The binder covered a largely hydrophobic surface of a bacterial blue (type 1) copper domain-containing protein, where loops and neighboring strands presented a tryptophan, a phenylalanine, prolines and aliphatic side chains, interspersed with histidines.

Target sequence: MFLLLLITSPLAAEVHIVKIKDFNYHPADLTIRQGDTVLWINEMPYGHWVISGVDIRHDNNFFSPLLLKDHKFSHTFKDAIVQDYYCPIHSMQGRITVLEAEGSASDKKAPEKKKRRRRRR

The starting design was a 91-residue minibinder that met this surface with its first helix, strands 3 to 5 and several loops.

Starting sequence: MKKYEIDEEKFKEVFGLKDGEKIEASLKYNEEKKVLEVEVEIHTSDITIYIDLEFDEEGYLVRQIVEMDGDDPIIVEDFDVNIDLKLFLKQ

Predicted complex (target, then binder):
């Protein structure tokens, strides 16, 4: 009996790398799709944070620990949003634009049928 | 209790602080949690950042709390990085 492991390609999800170098995020502006993961890698000898929010006001979506050289932090983006993030110590700012996944239900409408309300009268 | 002495210059190095930016740090042992707590205040030109770092008995960071000027604290516990207390101590 041959056990066939279903190797489903995850429909999915790409991993996008953002490097922390030169006191900034590279790229500072990144566009991804719902379900994708962003992986931050600190290439600097100084500690940095990746904190979701605008202008040092966090929005409770994600928070990295202090990232030392070569430390990594990842976050998977499930919602179609525009997510700003920052490091408060060095005034570094970045933005992730999260597009709806292709074929998501949001743009896929059932075939349009003329809607008849039942007569309740 | 082991004696630990914080080195503010090592904090400035780790955080890459500019001249004129200040850091204040203190260390205490929490017997209930069995952790060393390092309380840090960083004064940049624009903001004060309050940081609590909790290190286990092996000296590795296990909890981080970050609070920026009038905002709610951010607690980070489940992270895949190693930060050694010795980075912040005098030799």
């Amino acid at each position: 009996m041959f056990l066939l492991l279903l190797i489903t390609s995850p429909l999915a999800a790409e991993v996008h790398i953002v490097k922390i170098k030169d006191f900034n995020y590279h790229p500072a502006d990144l566009t991804i799709r719902q379900g994708d993961t962003v992986l931050w890698i600190n290439e600097m000898p100084y500690g940095h944070w990746v904190i979701s929010g605008v202008d040092i006001r966090h929005d409770n979506n994600f928070f990295s620990p202090l990232l030392l050289k070569d430390h990594k932090f990842s976050h998977t983006f499930k919602d179609a949003i525009v997510q700003d993030y920052y490091c408060p110590i060095h005034s570094m700012q970045g933005r992730i634009t999260v597009l709806e996944a292709e074929g998501s239900a949001s743009d896929k409408k059932a075939p349009e049928k003329k809607k008849r309300r039942r007569r309740r009268r | 209790m082991k004696k630990y002495e914080i080195d503010e210059e090592k904090f400035k190095e780790v955080f890459g602080l500019k001249d004129g930016e200040k850091i204040e740090a203190s260390l205490k042992y929490n017997e209930e949690k069995k952790v060393l707590e390092v309380e840090v205040e960083i004064h940049t030109s624009d903001i004060t950042i309050y940081i609590d770092l909790e290190f286990d008995e092996e000296g590795y960071l296990v909890r981080q709390i970050v609070e920026m000027d009038g905002d709610d604290p951010i607690i980070v516990e489940d992270f895949d990085v190693n930060i050694d207390l010795k980075l912040f101590l005098k030799q």

All complexes were modeled, so the structures and binding outcomes were predictions rather than measurements. Each step mutated the parent, the best binder up to that point, and was compared with it.

Step 1, p.Glu13Leu/p.Gln64Ile/p.Asp71Gln/p.Phe79Tyr, made predicted binding much weaker. The binder could no longer be placed reliably, leaving its new contacts unknown. In the parent, Gln64 and Asp71 had hydrogen-bonded to the target backbone at Leu66 and His58, respectively. An isoleucine side chain cannot form such a bond, though no mutation could be blamed individually.

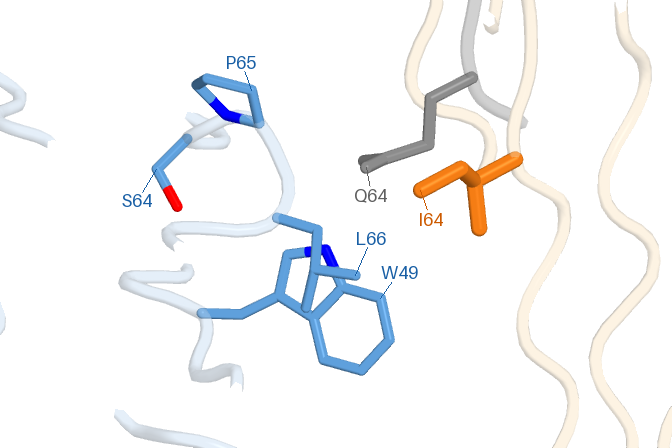
The p.Gln64Ile site, with the old side chain gray, the new one orange, and target Trp49, Ser64, Pro65 and Leu66 blue. In every panel, a dashed line is a polar contact in that particular model; the text follows the consensus of the predictions, so the two can differ.

Step 2, p.Ile49Leu/p.Gln64Leu/p.Asp72Gln/p.Val81Asn, greatly underperformed in silico. On binder strand 4, Leu64 only grazed the target, giving up glutamine's packing and hydrogen bond. Binder residue 81 also lost target Pro65, and binder Met68 lost target Tyr86. Together, these losses probably loosened the interface.

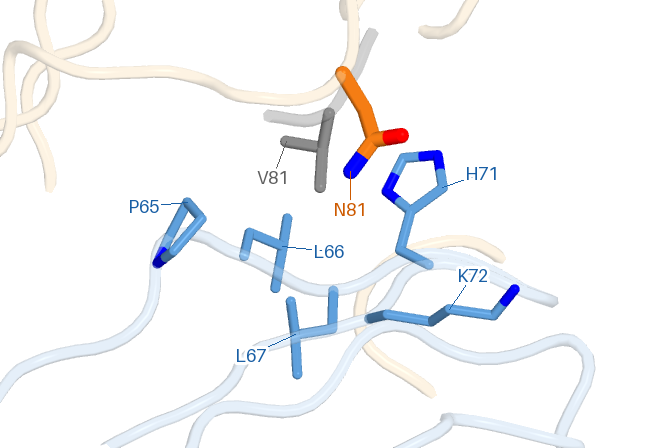
The p.Val81Asn site beside target Pro65, His71 and Lys72.

Step 3 introduced p.Phe11Leu, and predicted binding improved, making this the new parent. Neither side chain at this helix 1 position touched the target consistently, so the contacts did not explain the gain.

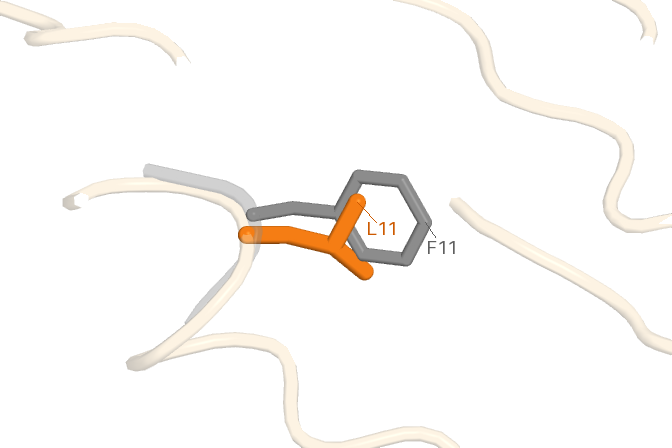
The p.Phe11Leu site, with no target residue near enough to show.

In step 4, p.Thr44Ser/p.Gly70Thr/p.Ile74Val/p.Asn82Pro had a strongly negative predicted effect. The shorter Val74 on binder strand 5 kept target His58 and Phe63 but no longer reached target Ile51, while binder Pro82 lost a backbone hydrogen bond to target His71. Binder Val81 also left target Pro65. These losses apparently outweighed contacts gained elsewhere.

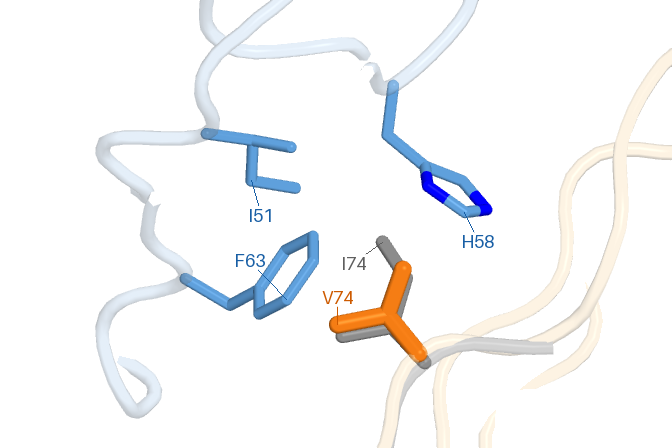
The p.Ile74Val site facing target Ile51, His58 and Phe63.

Step 5, p.Ile49Leu/p.Val66Leu/p.Ile74Leu/p.Val81Asn, gave stronger predicted binding, and all four mutations were carried forward. The leucines kept their target partners: Pro88 and Ile89 for binder Leu49, Trp49 for binder Leu66, and Ile51, His58 and Phe63 for binder Leu74. Binder Asn81 traded packing on target Pro65 for a hydrogen bond to the backbone of target Lys72, and binder Leu17 and Ile42 settled against target Ile89. A closer hydrophobic fit was a plausible explanation. The mutations at 49 and 81 had also appeared in step 2, so their companions evidently mattered.

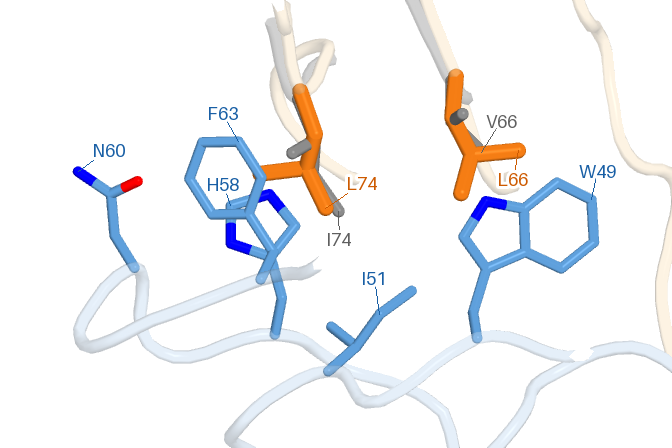
The p.Ile74Leu/p.Val66Leu sites with target Trp49, Ile51, His58 and Phe63.

Step 6, p.Ile47Val, left predicted binding essentially unchanged and was not kept. This binder loop residue still lay against target Ile56, suggesting that isoleucine's extra carbon added little.

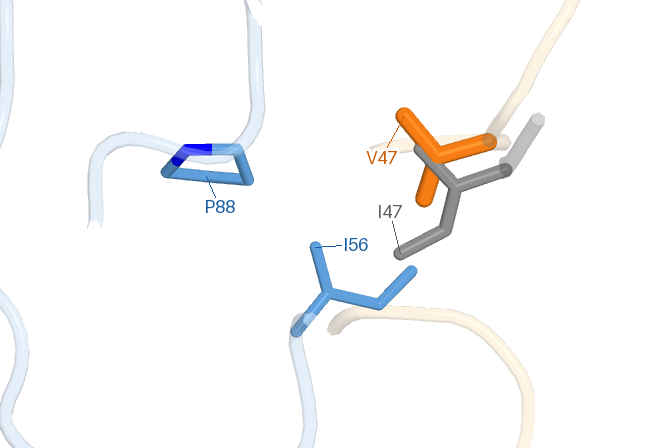
The p.Ile47Val site near target Ile56 and Pro88.

Step 7, p.Leu74Phe, was expected to hurt binding. The ring met target Ile51, His58 and Phe63, just as leucine had, so no lost partner accounted for the decline. A larger, rigid side chain may have fitted less comfortably among them.

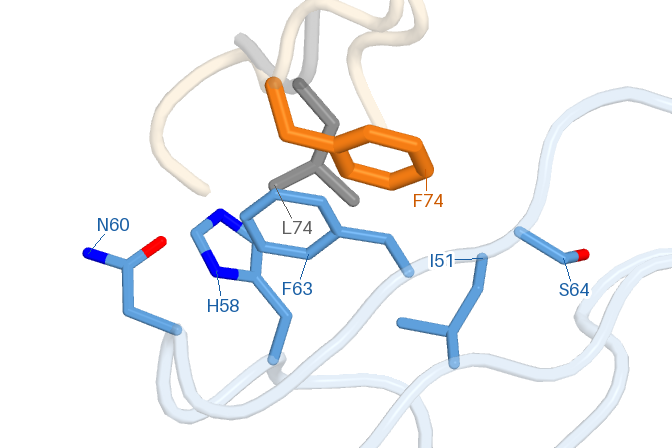
The p.Leu74Phe site among target Ile51, His58, Asn60 and Phe63.

With p.Leu66Ala/p.Met68Ala in step 8, predicted binding was sharply reduced. In the parent, these strand 4 side chains had covered target Trp49, Tyr86 and Pro88, whereas neither alanine maintained any contact. Methyl groups were probably too short to bury that surface, although the cost could not be divided between the positions.

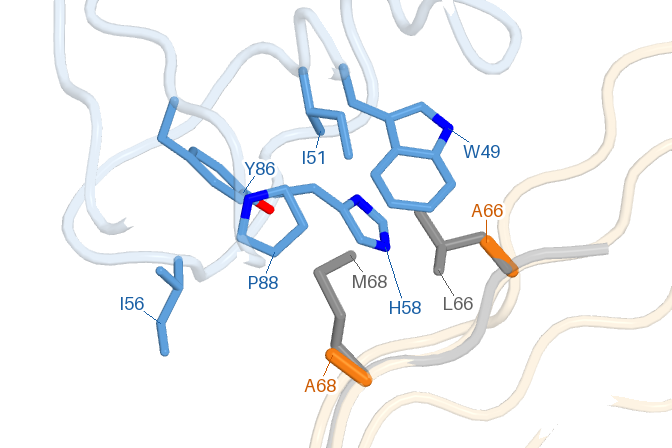
The p.Met68Ala/p.Leu66Ala sites opposite target Trp49, Tyr86 and Pro88.

Step 9, p.Phe15Tyr/p.Ile83Glu, had a neutral predicted effect, and the parent stayed. Binder Tyr15 preserved the helix's packing against target Trp49, Leu66 and Ile89. Binder Glu83 gained a hydrogen bond to target His71 but lost target Leu66, while binder Asn81 lost its bond to target Lys72. The exchanges may have canceled out.

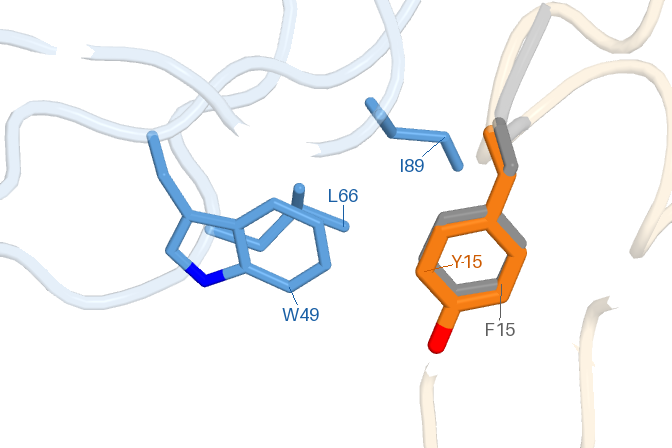
The p.Phe15Tyr site with target Trp49, Leu66 and Ile89.

Step 10, p.Leu17Arg, performed about as well as the parent in silico and was set aside. Arginine gave up this binder loop's contact with target Ile89 and found no lasting replacement, suggesting that the contact was dispensable.

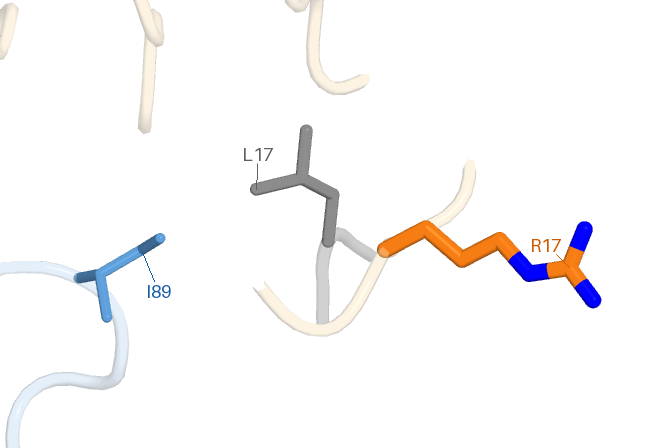
The p.Leu17Arg site next to target Ile89.

After p.Gly70Asp/p.Ile75Val/p.Asn81Tyr/p.Leu87Met in step 11, predicted binding was about the same, and none was retained. Binder Tyr81 spread across target Pro65, Leu67 and His71, its hydrogen bond moving from the target backbone at Lys72 to that at Leu66. Binder Met87 rested against target Leu68. The added packing brought no evident net benefit.

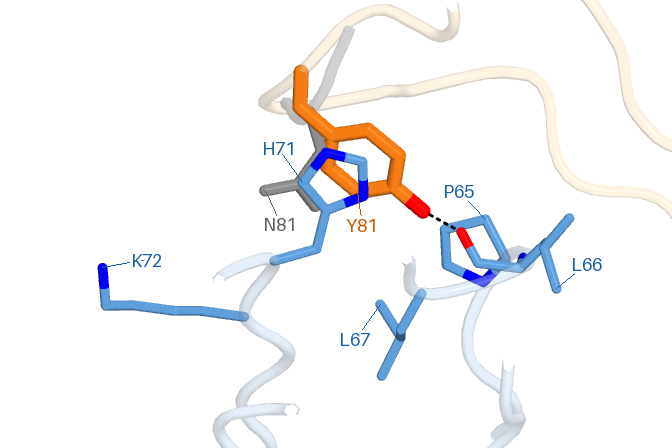
The p.Asn81Tyr site alongside target Pro65, Leu66, Leu67, His71 and Lys72.

Step 12, p.Gln64Tyr/p.Phe79Tyr, weakened predicted binding. Both tyrosines still touched target Pro65, and binder Tyr64 kept the hydrogen bond to target Leu66 while adding one to target Trp49. Elsewhere, binder Leu17 and Ile42 came away from target Ile89, so accommodating the extra bulk may have disturbed the wider fit.

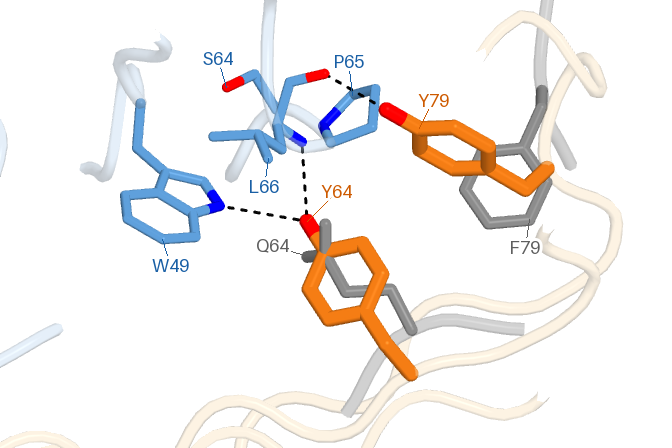
The p.Gln64Tyr/p.Phe79Tyr sites near target Trp49, Ser64, Pro65 and Leu66.

Step 13, p.Ile42Val/p.Leu66Val/p.Leu74Val/p.Phe79Met, underperformed in silico. Binder Val42 lost target Ile89, and binder Val74 fell short of target Ile51, as in step 4. Binder Val66 and Met79 kept their partners, with Val66 adding target Phe63, which made the shortening at 42 and 74 the likelier cause.

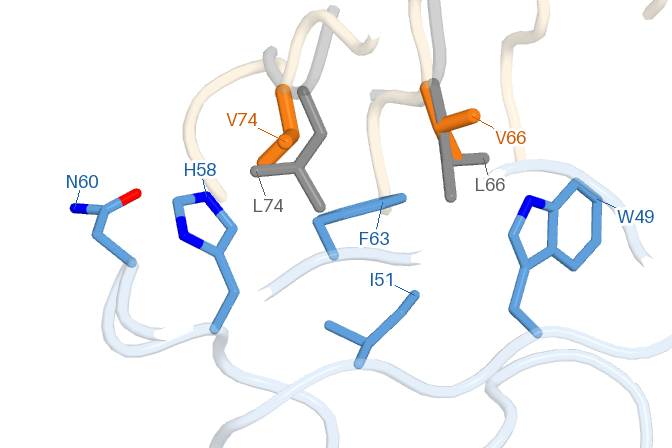
The p.Leu74Val/p.Leu66Val sites facing target Trp49, Ile51, His58 and Phe63.

For p.Leu49Glu/p.Leu74Gln in step 14, the predicted effect was negative. Glu49 on binder strand 3 hydrogen-bonded to target Tyr86 but left target Ile89, and binder Gln74 exchanged target Ile51 and His58 for Asn60. The whole binder shifted, separating its Leu66 from target Trp49. Polar groups, which are costly to remove from water, probably suited these hydrophobic sites poorly.

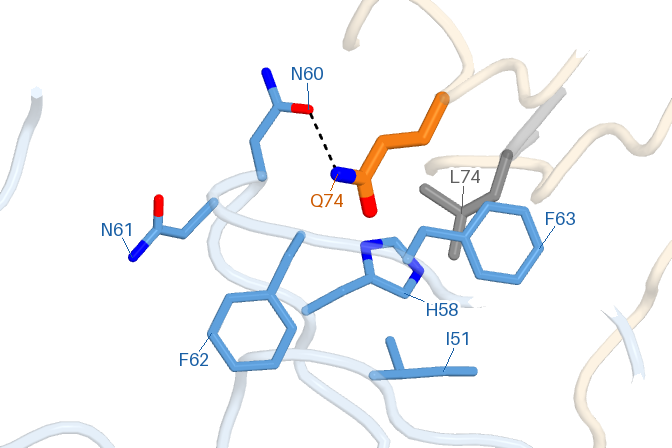
The p.Leu74Gln site with target Ile51, His58, Asn60 and Phe63.

Step 15, p.Asn82Pro/p.Leu87Ala, was expected to help binding and became the parent. In the binder's terminal loop, Pro82 gave up the backbone hydrogen bond to target His71, and Ala87 only brushed target Leu68, as leucine had. Binder Phe88 replaced binder Ile83 against target Leu66. Proline may have stiffened the loop in a useful shape, but its effect was not isolated, and it had also been part of the unfavorable step 4 combination.

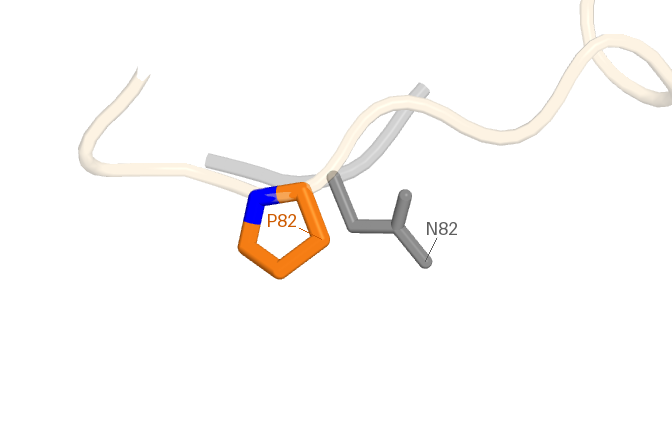
The p.Asn82Pro site, with no target residue within drawing range.

Step 16, p.Leu17Lys/p.Leu66Val/p.Leu74Gln/p.Ile83Leu, greatly reduced predicted binding. Binder Gln74 hydrogen-bonded to target Asn60, but both it and binder Met68 lost target Ile51. Binder Lys17 left target Ile89, while binder Val66 and Leu83 held their contacts. Since losing the position 17 contact had been tolerated in step 10, glutamine at 74 was the leading suspect.

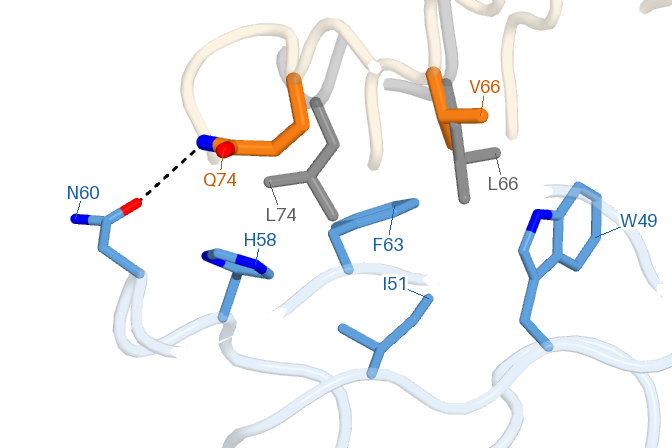
The p.Leu74Gln/p.Leu66Val sites beside target Trp49, Ile51, Asn60 and Phe63.

Step 17, p.Ile51Leu/p.Leu66Val, produced no appreciable change in predicted binding and was not adopted. Both binder residues stayed against target Trp49, joined by binder Leu49. Binder Thr44 took over from Leu17 and Ile42 at target Ile89, suggesting that similar aliphatic side chains could repack without penalty.

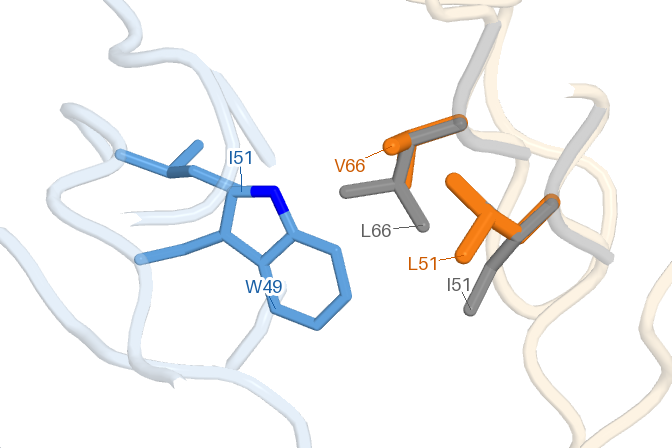
The p.Leu66Val/p.Ile51Leu sites with target Trp49 and Ile51.

The best design came from step 15 and carried p.Phe11Leu/p.Ile49Leu/p.Val66Leu/p.Ile74Leu/p.Val81Asn/p.Asn82Pro/p.Leu87Ala. Its predicted binding was much stronger than that of the starting design, and its interface was modeled with confidence.

Final sequence: MKKYEIDEEKLKEVFGLKDGEKIEASLKYNEEKKVLEVEVEIHTSDITLYIDLEFDEEGYLVRQILEMDGDDPLIVEDFDNPIDLKAFLKQ

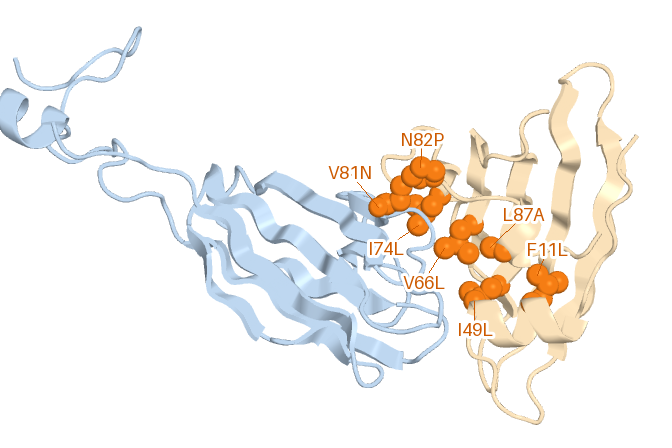
The final complex, with the target pale blue, the binder pale orange and side chains that differ from the start as orange spheres.

Overall, the predictions favored well-fitted hydrophobic coverage of target Trp49, Ile51, Phe63, Pro88 and Ile89. On the binder, that meant an aromatic ring at 15, aliphatic residues at 49, 51 and 66, a long nonpolar side chain such as methionine at 68, and leucine at 74, where it reached target Ile51. Around this core, the best design hydrogen-bonded to the target backbone through Gln64, Asp71 and Asn81, and it also carried Leu11 and the Pro82 and Ala87 pair. Binder positions 17 and 47 tolerated the single substitutions tried. The predictions disfavored phenylalanine at 74, along with combinations that put valine or glutamine there, placed a charge at 49, replaced Gln64, or trimmed both 66 and 68 to alanine. New hydrogen bonds did not improve predicted binding when they came with a net loss of this core packing.